Scientist: The target is a Streptomyces pentapeptide repeat-containing protein: MRTRRPAGLRAVAVGLAAAACMLGTPALSAAATLSSAPTSPPRAATQPPANADHIAMLKRSVGEWNNWRKAHPGVRPALSGADFYHGDLRRADLSGADLRGANLSGADLQGADLSGADLSGGLLVEADLTQADLTHTNLSGAYLSGARLGGAKLGCRDNAVCKG

The starting binder is a nanobody: EVQLVESGGGLVQAGGSLGLSCSASGLTIRNNNMGWYRQAPGKQREFVARILPNGYIMYADTVKGRFTISRDNAKNTVYLQMNSLKPEDTAVYYCSSLSSSVKKYWGQGTLVTVSS

The two are predicted to dock like this:
Amino acid sequence: MRTRRPAGLRAVAVGLAAAACMLGTPALSAAATLSSAPTSPPRAATQPPANADHIAMLKRSVGEWNNWRKAHPGVRPALSGADFYHGDLRRADLSGADLRGANLSGADLQGADLSGADLSGGLLVEADLTQADLTHTNLSGAYLSGARLGGAKLGCRDNAVCKG
Amino acid sequence: EVQLVESGGGLVQAGGSLGLSCSASGLTIRNNNMGWYRQAPGKQREFVARILPNGYIMYADTVKGRFTISRDNAKNTVYLQMNSLKPEDTAVYYCSSLSSSVKKYWGQGTLVTVSS
């Protein structure tokens, strides 16, 4: 039984816009609103939602990326909204990554570790997730039309593909 | 032939609002993943907002609460309403589409400049 809200999750409301929300629970209520400071720091300069250096490193080489992940286990990859269209991401260590809204359509993710990643709102049209680890992956609102899932670990959540 | 044509860009004062349109031809927006990206000078193109065929909407954290994506399937047009604009929203804004056959298209872009 799913414990999340229906497809189309995330209260992405127009008028709000939601000053309100996110992920996770009523969604957290409102709002998640939380608008927690992070989305609009009071007077600080804008903080980008993704880290351009993380994106560039992964695009250069999965091997370099994986070595960097081993050397920096406390750093969460900040890849939200990143465009990996048709990317070669085989065996990439994307565990725990923030991939919200990323475009992975047509990407080769064979054997990738996506365990615990947040792929909410992501595009994975015809992505190759064969043998990928999707344990605890958040797929709320993700669009996986045509994705290949042979041998994948499907302990993910909030998407029909997770039931197996 | 697929074309995505953005319009509505321009100069606006910080705190102001601007509405962008993307007219599509050669594809049906109802059946496509439609979105907006932006690229500031010297930076990588970044995701702004997306609307899926089933109506699911996703925003980048930096615009959530300020920007609204919508579409008019009868006019085959996608919109981005931008409110509470900040100088860091200055960028060329691109309409994008992604089909179920993984065909991706971009518009020509429209410049939005937010002056302080």
């Amino acid at each position: 039984m799913r414990t999340r809200r229906p497809a189309g999750l995330r209260a992405v409301a127009v008028g709000l816009a939601a000053a309100a929300c996110m992920l996770g629970t009523p969604a957290l209520s409102a709002a998640a609103t939380l608008s927690s400071a992070p989305t609009s720091p009071p007077r600080a300069a804008t903080q980008p939602p993704a880290n351009a250096d993380h994106i560039a490193m992964l695009k250069r080489s999965v091997g370099e990326w994986n070595n960097w992940r081993k050397a920096h286990p406390g750093v969460r990859p900040a890849l939200s909204g990143a465009d990996f269209y048709h990317g070669d991401l085989r065996r990439a260590d994307l565990s725990g990554a923030d991939l919200r809204g990323a475009n992975l359509s047509g990407a080769d993710l064979q054997g990738a570790d996506l365990s615990g990643a947040d792929l909410s709102g992501g595009l994975l049209v015809e992505a190759d997730l064969t043998q990928a680890d999707l344990t605890h992956t958040n797929l709320s609102g993700a669009y996986l039309s045509g994705a290949r899932l042979g041998g994948a670990k499907l302990g993910c959540r909030d998407n029909a593909v997770c039931k197996g | 032939e697929v074309q995505l044509v953005e319009s509505g860009g321009g100069l606006v004062q910080a705190g102001g609002s601007l509405g962008l349109s993307c007219s599509a031809s050669g594809l049906t927006i109802r059946n496509n993943n439609m979105g907006w990206y932006r690229q500031a000078p010297g930076k990588q193109r970044e995701f702004v907002a997306r609307i899926l065929p089933n109506g699911y909407i996703m925003y980048a954290d930096t615009v959530k609460g300020r920007f609204t994506i919508s579409r008019d399937n009868a006019k085959n047009t996608v919109y981005l309403q931008m409110n509470s604009l900040k100088p860091e929203d200055t960028a060329v804004y691109y309409c994008s589409s992604l089909s179920s056959s993984v065909k991706k298209y971009w518009g020509q872009g429209t410049l939005v400049t937010v002056s302080s």

Where does it sit?

Colleague: Mostly on target loops. Numbering each chain sequentially, its CDR1 meets the target's L123 and Y143, CDR2 reaches from R100 and G101 to G121 and Y143, and CDR3 covers D83, Y85, S105, V125 and E126. Every structure and outcome here is a computed prediction, with no measurement behind it.

Scientist: Binder P53 in CDR2 rests on target Y143. Is P53F likely to harm binding?

Colleague: Yes, it is predicted to, so the start remains the parent sequence. The variant has no reliable pose. Phenylalanine may be too bulky, or the loop may need proline's rigidity.

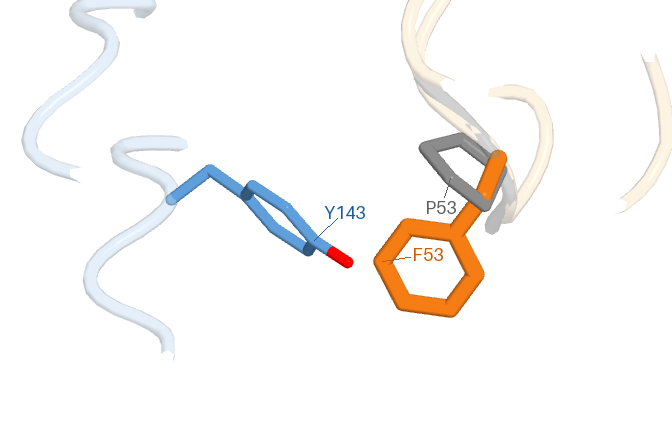
P53F overlaid on the parent's pose near target Y143, with the old side chain gray, the new orange and the target blue. The close-ups each come from a single predicted structure, whose polar contacts are dashed; the description keeps to bonds found in a majority of the models.

Scientist: In CDR2, Y56 touches target G121 and G141, and I57 has no steady contact. CDR3's S100 grazes target V125 and E126. Would Y56V, I57F and S100V give a stronger or weaker binder?

Colleague: Much weaker, by prediction, with no clear placement. Valine may fall short of the glycines that tyrosine covers, though any of the replacements could be responsible.

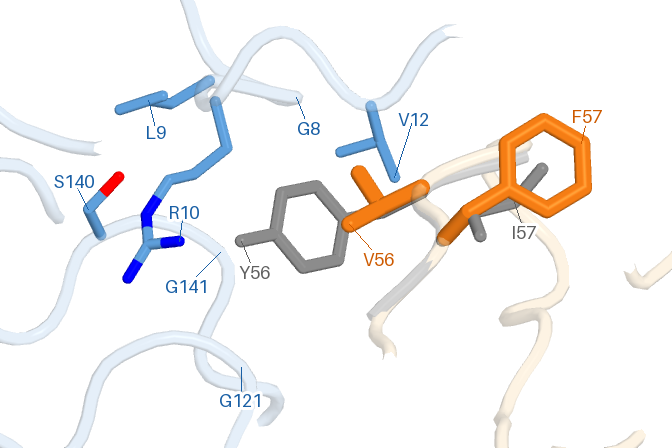
Y56V and I57F overlaid on the parent's pose, with target G121, S140 and G141.

Scientist: Tell me plainly whether P53L, Y56V and Y59F help or harm. In CDR2, P53 meets target Y143, Y56 those glycines, and Y59 nothing consistently.

Colleague: They harm predicted binding greatly, and no dependable pose emerges. Disturbing two contacting residues at once may cost CDR2 its fit.

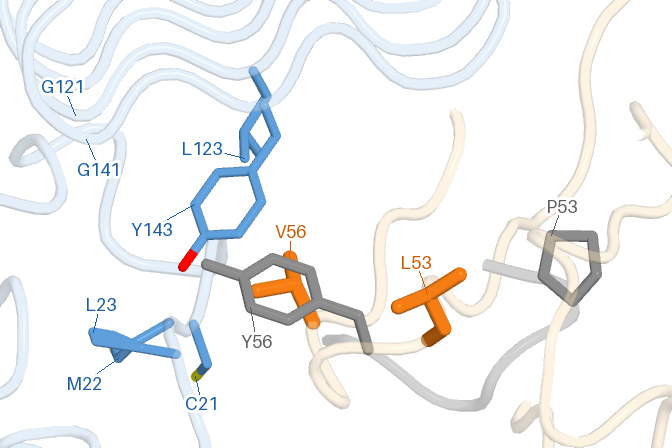
Y56V and P53L, with target G121, L123, G141 and Y143.

Scientist: Also in CDR2, L52 touches target Y143, and M58 lies against target R100, G101 and G121. Are L52A and M58F likely to be harmful?

Colleague: No, they are predicted to be beneficial, and both enter the parent sequence. The pose shifts, binder A52 has no steady contact, and F58 keeps methionine's partners. A flat ring may suit the exposed backbone around glycines, but neither replacement is tested alone.

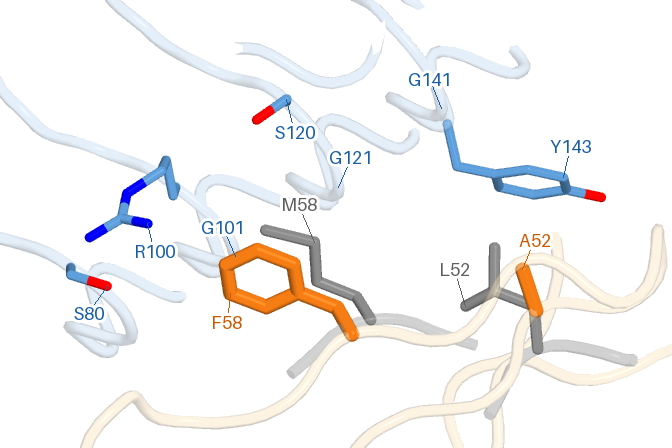
M58F and L52A, with target R100, G101, G121 and Y143.

Scientist: F58 now covers that patch, while CDR3's K104 makes a salt bridge to target D83 and leans on Y85. With F58E and K104N, would you call the binder stronger or weaker?

Colleague: Far weaker, as modelled. There is no trustworthy pose to inspect. Trading a packing ring for a charged group while also removing the salt bridge plausibly costs too much.

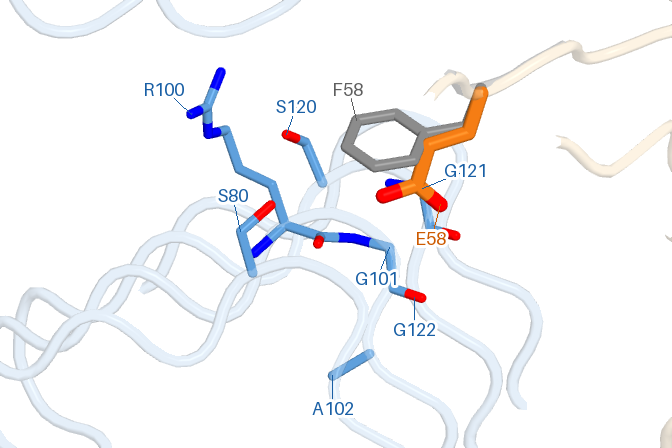
F58E overlaid on the parent's pose, with target R100, G101 and G121.

Scientist: CDR3's V102 has a backbone hydrogen bond to target Y85 and touches Y85, S105, V125 and E126. Does V102L help or harm when paired with K104L, at that salt bridge?

Colleague: The pair harms predicted binding badly, leaving the placement uncertain. Leucine cannot pair with the target's aspartate, and it may crowd binder position 102.

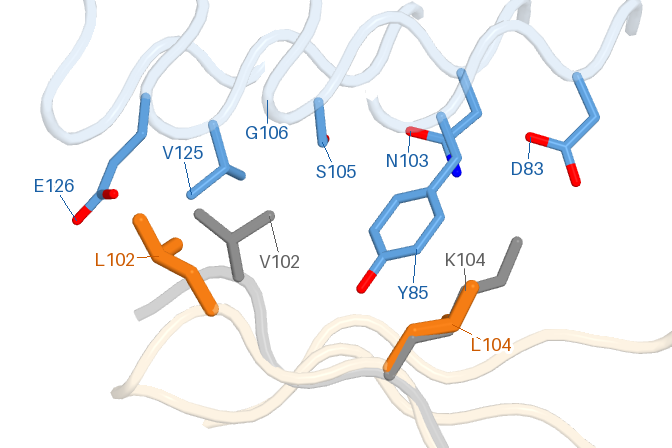
V102L and K104L overlaid on the parent's pose, with target D83, Y85 and V125.

Scientist: CDR1's N33 contacts target L123 and Y143, and CDR3's L98 contacts target Y85 and V125. Are N33H and L98Q likely to hurt?

Colleague: Yes, weaker binding is expected, and no convincing pose appears. Glutamine may be too polar for that hydrophobic surface, though histidine could contribute.

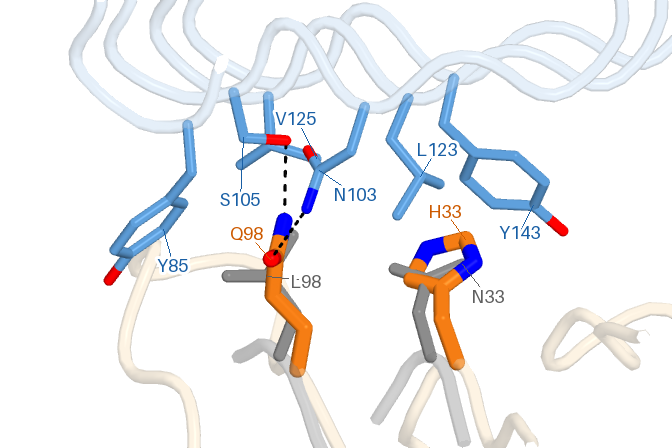
L98Q and N33H, with target Y85, L123, V125 and Y143.

Scientist: Binder Y56 covers target G121 and G141, and CDR3's S99 just brushes target V125. Stronger or weaker with Y56L and S99T?

Colleague: Much weaker in the prediction, without a settled pose. Again an aliphatic residue replaces Y56, suggesting that this parent relies on the ring, although other replacements accompany it each time.

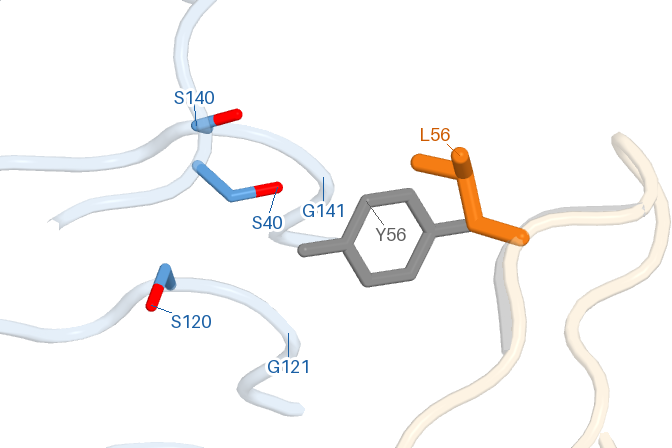
Y56L overlaid on the parent's pose, with target G121 and G141.

Scientist: CDR2's R50 hydrogen-bonds to the backbone of target G101 and G121 and touches L123. Binder F58 lies on the same glycines. Plainly, do R50L and F58Y help or harm?

Colleague: They harm computed binding severely, and no pose is reliable. Leucine's side chain cannot donate arginine's hydrogen bonds, a likely cause, although tyrosine's added hydroxyl may also matter.

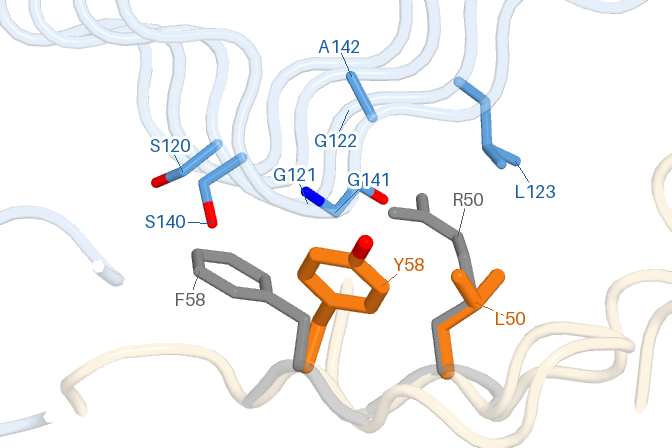
F58Y and R50L overlaid on the parent's pose, with target S120, G121 and L123.

Scientist: Binder N33 sits on target L123 and Y143, and binder S100 skims target V125 and E126. Binder V102 contacts those last two plus target Y85 and S105. Are N33V, S100L and V102A likely to be harmful?

Colleague: No, predicted binding improves, and all three join the parent sequence. V33 keeps asparagine's partners, L100 reaches target Y143, and binder A102 retains the backbone bond to target Y85 while packing only against E126. The pose shifts, and framework F47 leaves target G81. More hydrophobic cover around Y143 may explain the shared gain.

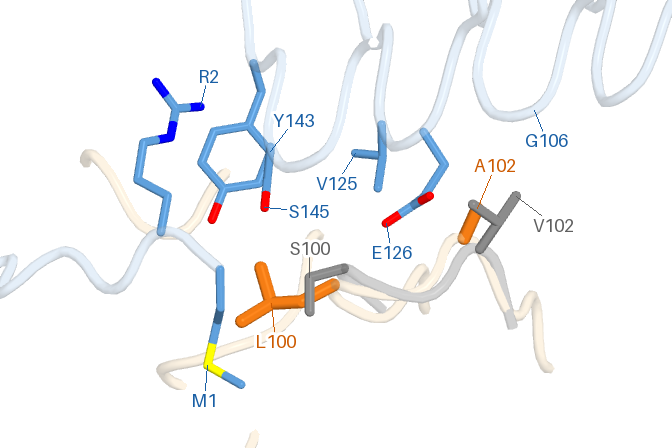
V102A and S100L, with the old binder overlaid on the new pose near target V125, E126 and Y143.

Scientist: CDR1's R30 has no lasting contact, and CDR3's S101 grazes target E126. Would R30A and S101T make binding stronger or weaker?

Colleague: Neither; it is predicted to be comparable, so the parent sequence stays. Despite a shift in pose, A30 makes no steady contact and T101 only grazes E126, which probably explains why little changes.

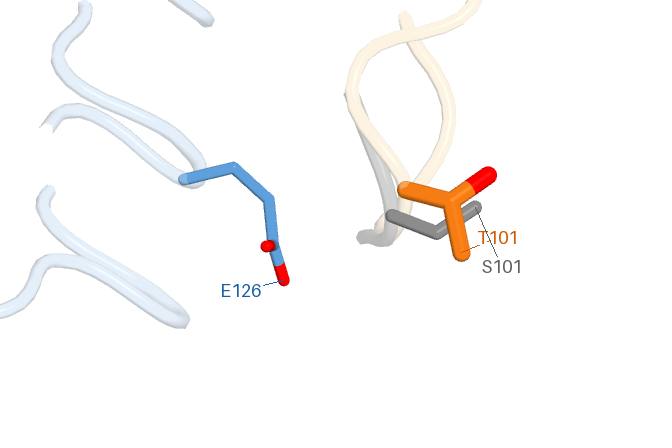
S101T, with target E126.

Scientist: Binder A52 has no steady partner, Y56 covers target G121 and G141, and K104 engages target D83 and Y85. Tell me whether A52F, Y56S and K104N help or harm.

Colleague: They help, by prediction, and all are carried forward. In a different pose, F52 lies against target L123 and Y143, while S56 has no steady contact. N104 loses the salt bridge, keeps the backbone bond and packing with target Y85, and hydrogen-bonds to target N103. The new ring may compensate for the lost tyrosine, but the credit cannot be divided.

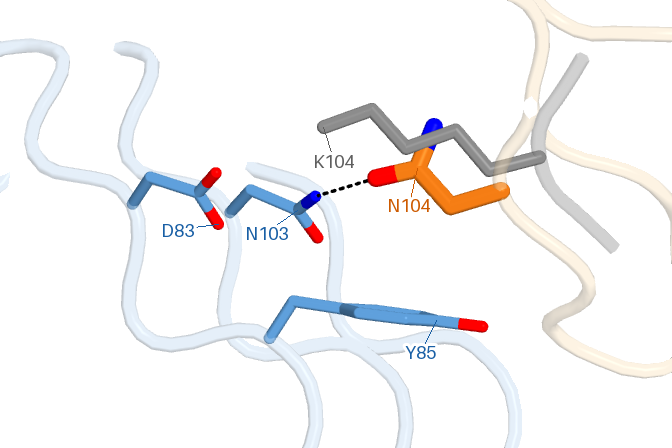
K104N, with target D83, Y85 and N103.

Scientist: With binder N104 now touching target Y85 and N103, is N104S alone likely to be harmful?

Colleague: Yes, the predicted loss is large. The pose shifts, and serine keeps both Y85 contacts but lacks the bond to N103, perhaps because it is too short.

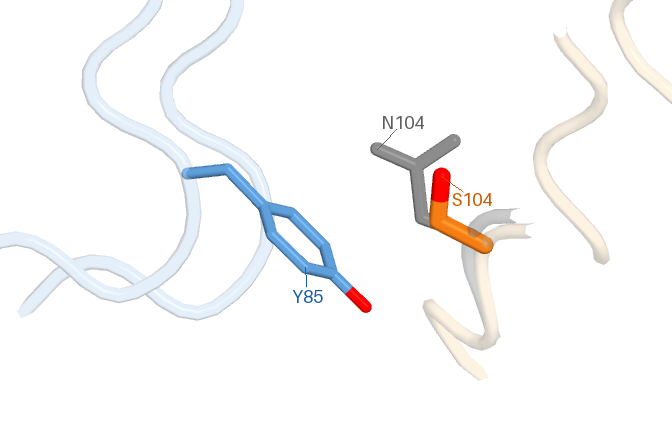
N104S, with the old binder overlaid on the new pose near target Y85.

Scientist: Binder R50 bonds to target G101 and G121, and S99 brushes target V125. Binder A102 meets target Y85, V125 and E126. Would you call R50H, S99G and A102S stronger or weaker?

Colleague: Far weaker, as computed, with no credible placement. Histidine probably cannot span both glycines as arginine does, and a new glycine may loosen CDR3.

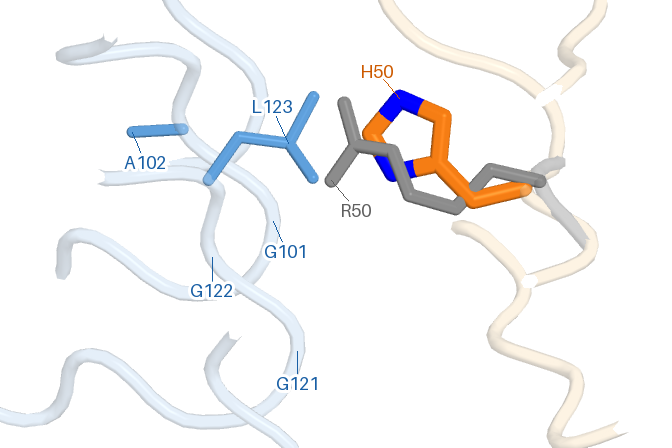
R50H overlaid on the parent's pose, with target G101, G121 and L123.

Scientist: Binder L98 now rests on target S105, L123 and V125, and S99 hardly reaches V125. Do L98V and S99Q help or harm?

Colleague: They harm modelled binding. In a shifted pose, V98 keeps L123 and V125 but loses S105, and Q99 only skims V125. Valine's shorter reach is a plausible cause.

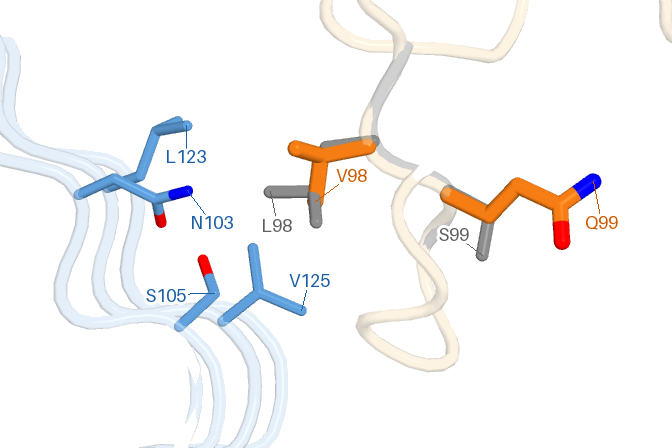
L98V and S99Q, with the old binder overlaid on the new pose near target S105, L123 and V125.

Scientist: CDR2's I57 makes no steady target contact. Is I57T likely to hurt binding?

Colleague: No, it is predicted to be beneficial, and it enters the parent sequence. The pose shifts, but threonine has no steady partner either, so the contacts do not explain the gain.

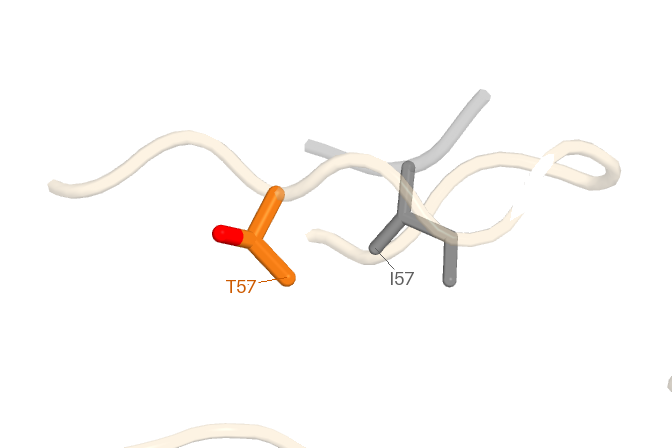
I57T, with no target residue close enough to draw.

Scientist: Binder R50 holds target G101, G121 and L123, and L98 meets target S105, L123 and V125. CDR3's K103 grazes target Y85. Stronger or weaker with R50W, L98H and K103R?

Colleague: Much weaker is the prediction, and the pose is unresolved. Tryptophan probably cannot reproduce arginine's bonds, and histidine brings polarity to a largely hydrophobic patch.

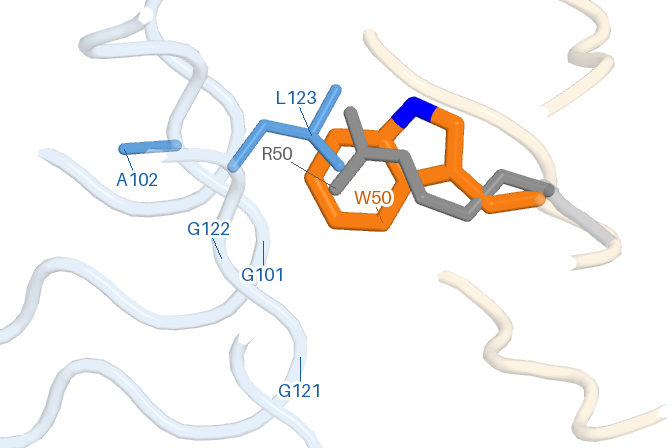
R50W overlaid on the parent's pose, with target G101, G121 and L123.

Scientist: Take binder L98 alone, on those same three target residues. Tell me plainly whether L98Y helps or harms.

Colleague: It harms expected binding greatly, leaving no dependable pose. Tyrosine is probably too large for the space leucine fills.

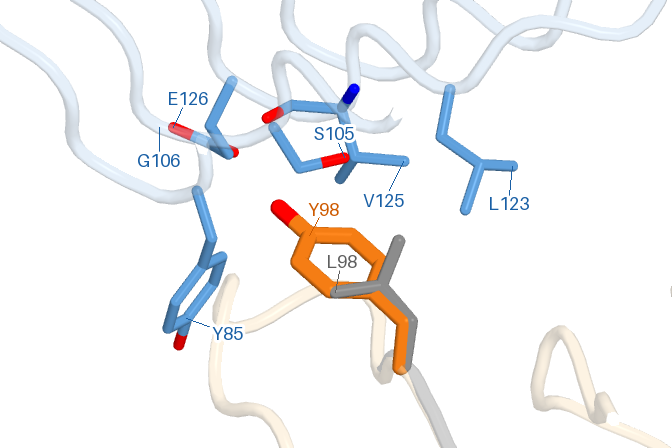
L98Y overlaid on the parent's pose, with target S105, L123 and V125.

Scientist: Which design comes out best overall?

Colleague: The one carrying N33V, L52F, Y56S, I57T, M58F, S100L, V102A and K104N. It is predicted to bind far better than the start, with a confidently modelled interface: EVQLVESGGGLVQAGGSLGLSCSASGLTIRNNVMGWYRQAPGKQREFVARIFPNGSTFYADTVKGRFTISRDNAKNTVYLQMNSLKPEDTAVYYCSSLSLSAKNYWGQGTLVTVSS

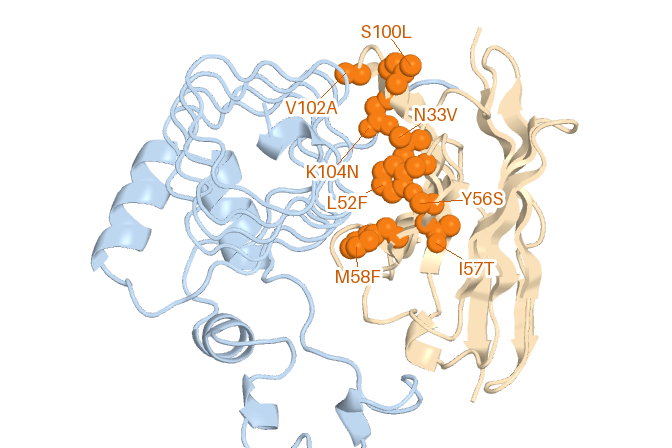
The final complex, with the target pale blue, the binder pale orange and side chains that differ from the start as orange spheres.

Scientist: So what does this target want from a binder?

Colleague: The predictions favor hydrophobic cover over target L123 and Y143, supplied by binder V33, F52, P53 and L100. At target G101 and G121, they favor binder R50 for hydrogen bonds to the backbone and F58 for flat packing, with framework D61 forming a salt bridge to target R100 nearby.

In CDR3, they favor leucine at 98 against target S105, L123 and V125, and backbone bonds from a small residue at 102 and from position 104 to target Y85. Asparagine at 104 fares far better than serine, although its bond to target N103 is absent from the final model, so the reason is uncertain.

They argue against P53F, L98Y and N104S, each unfavorable alone. Replacing R50, putting polar residues at 98, or removing Y56 without a ring at 52 also looks risky, though that evidence comes only from combined replacements.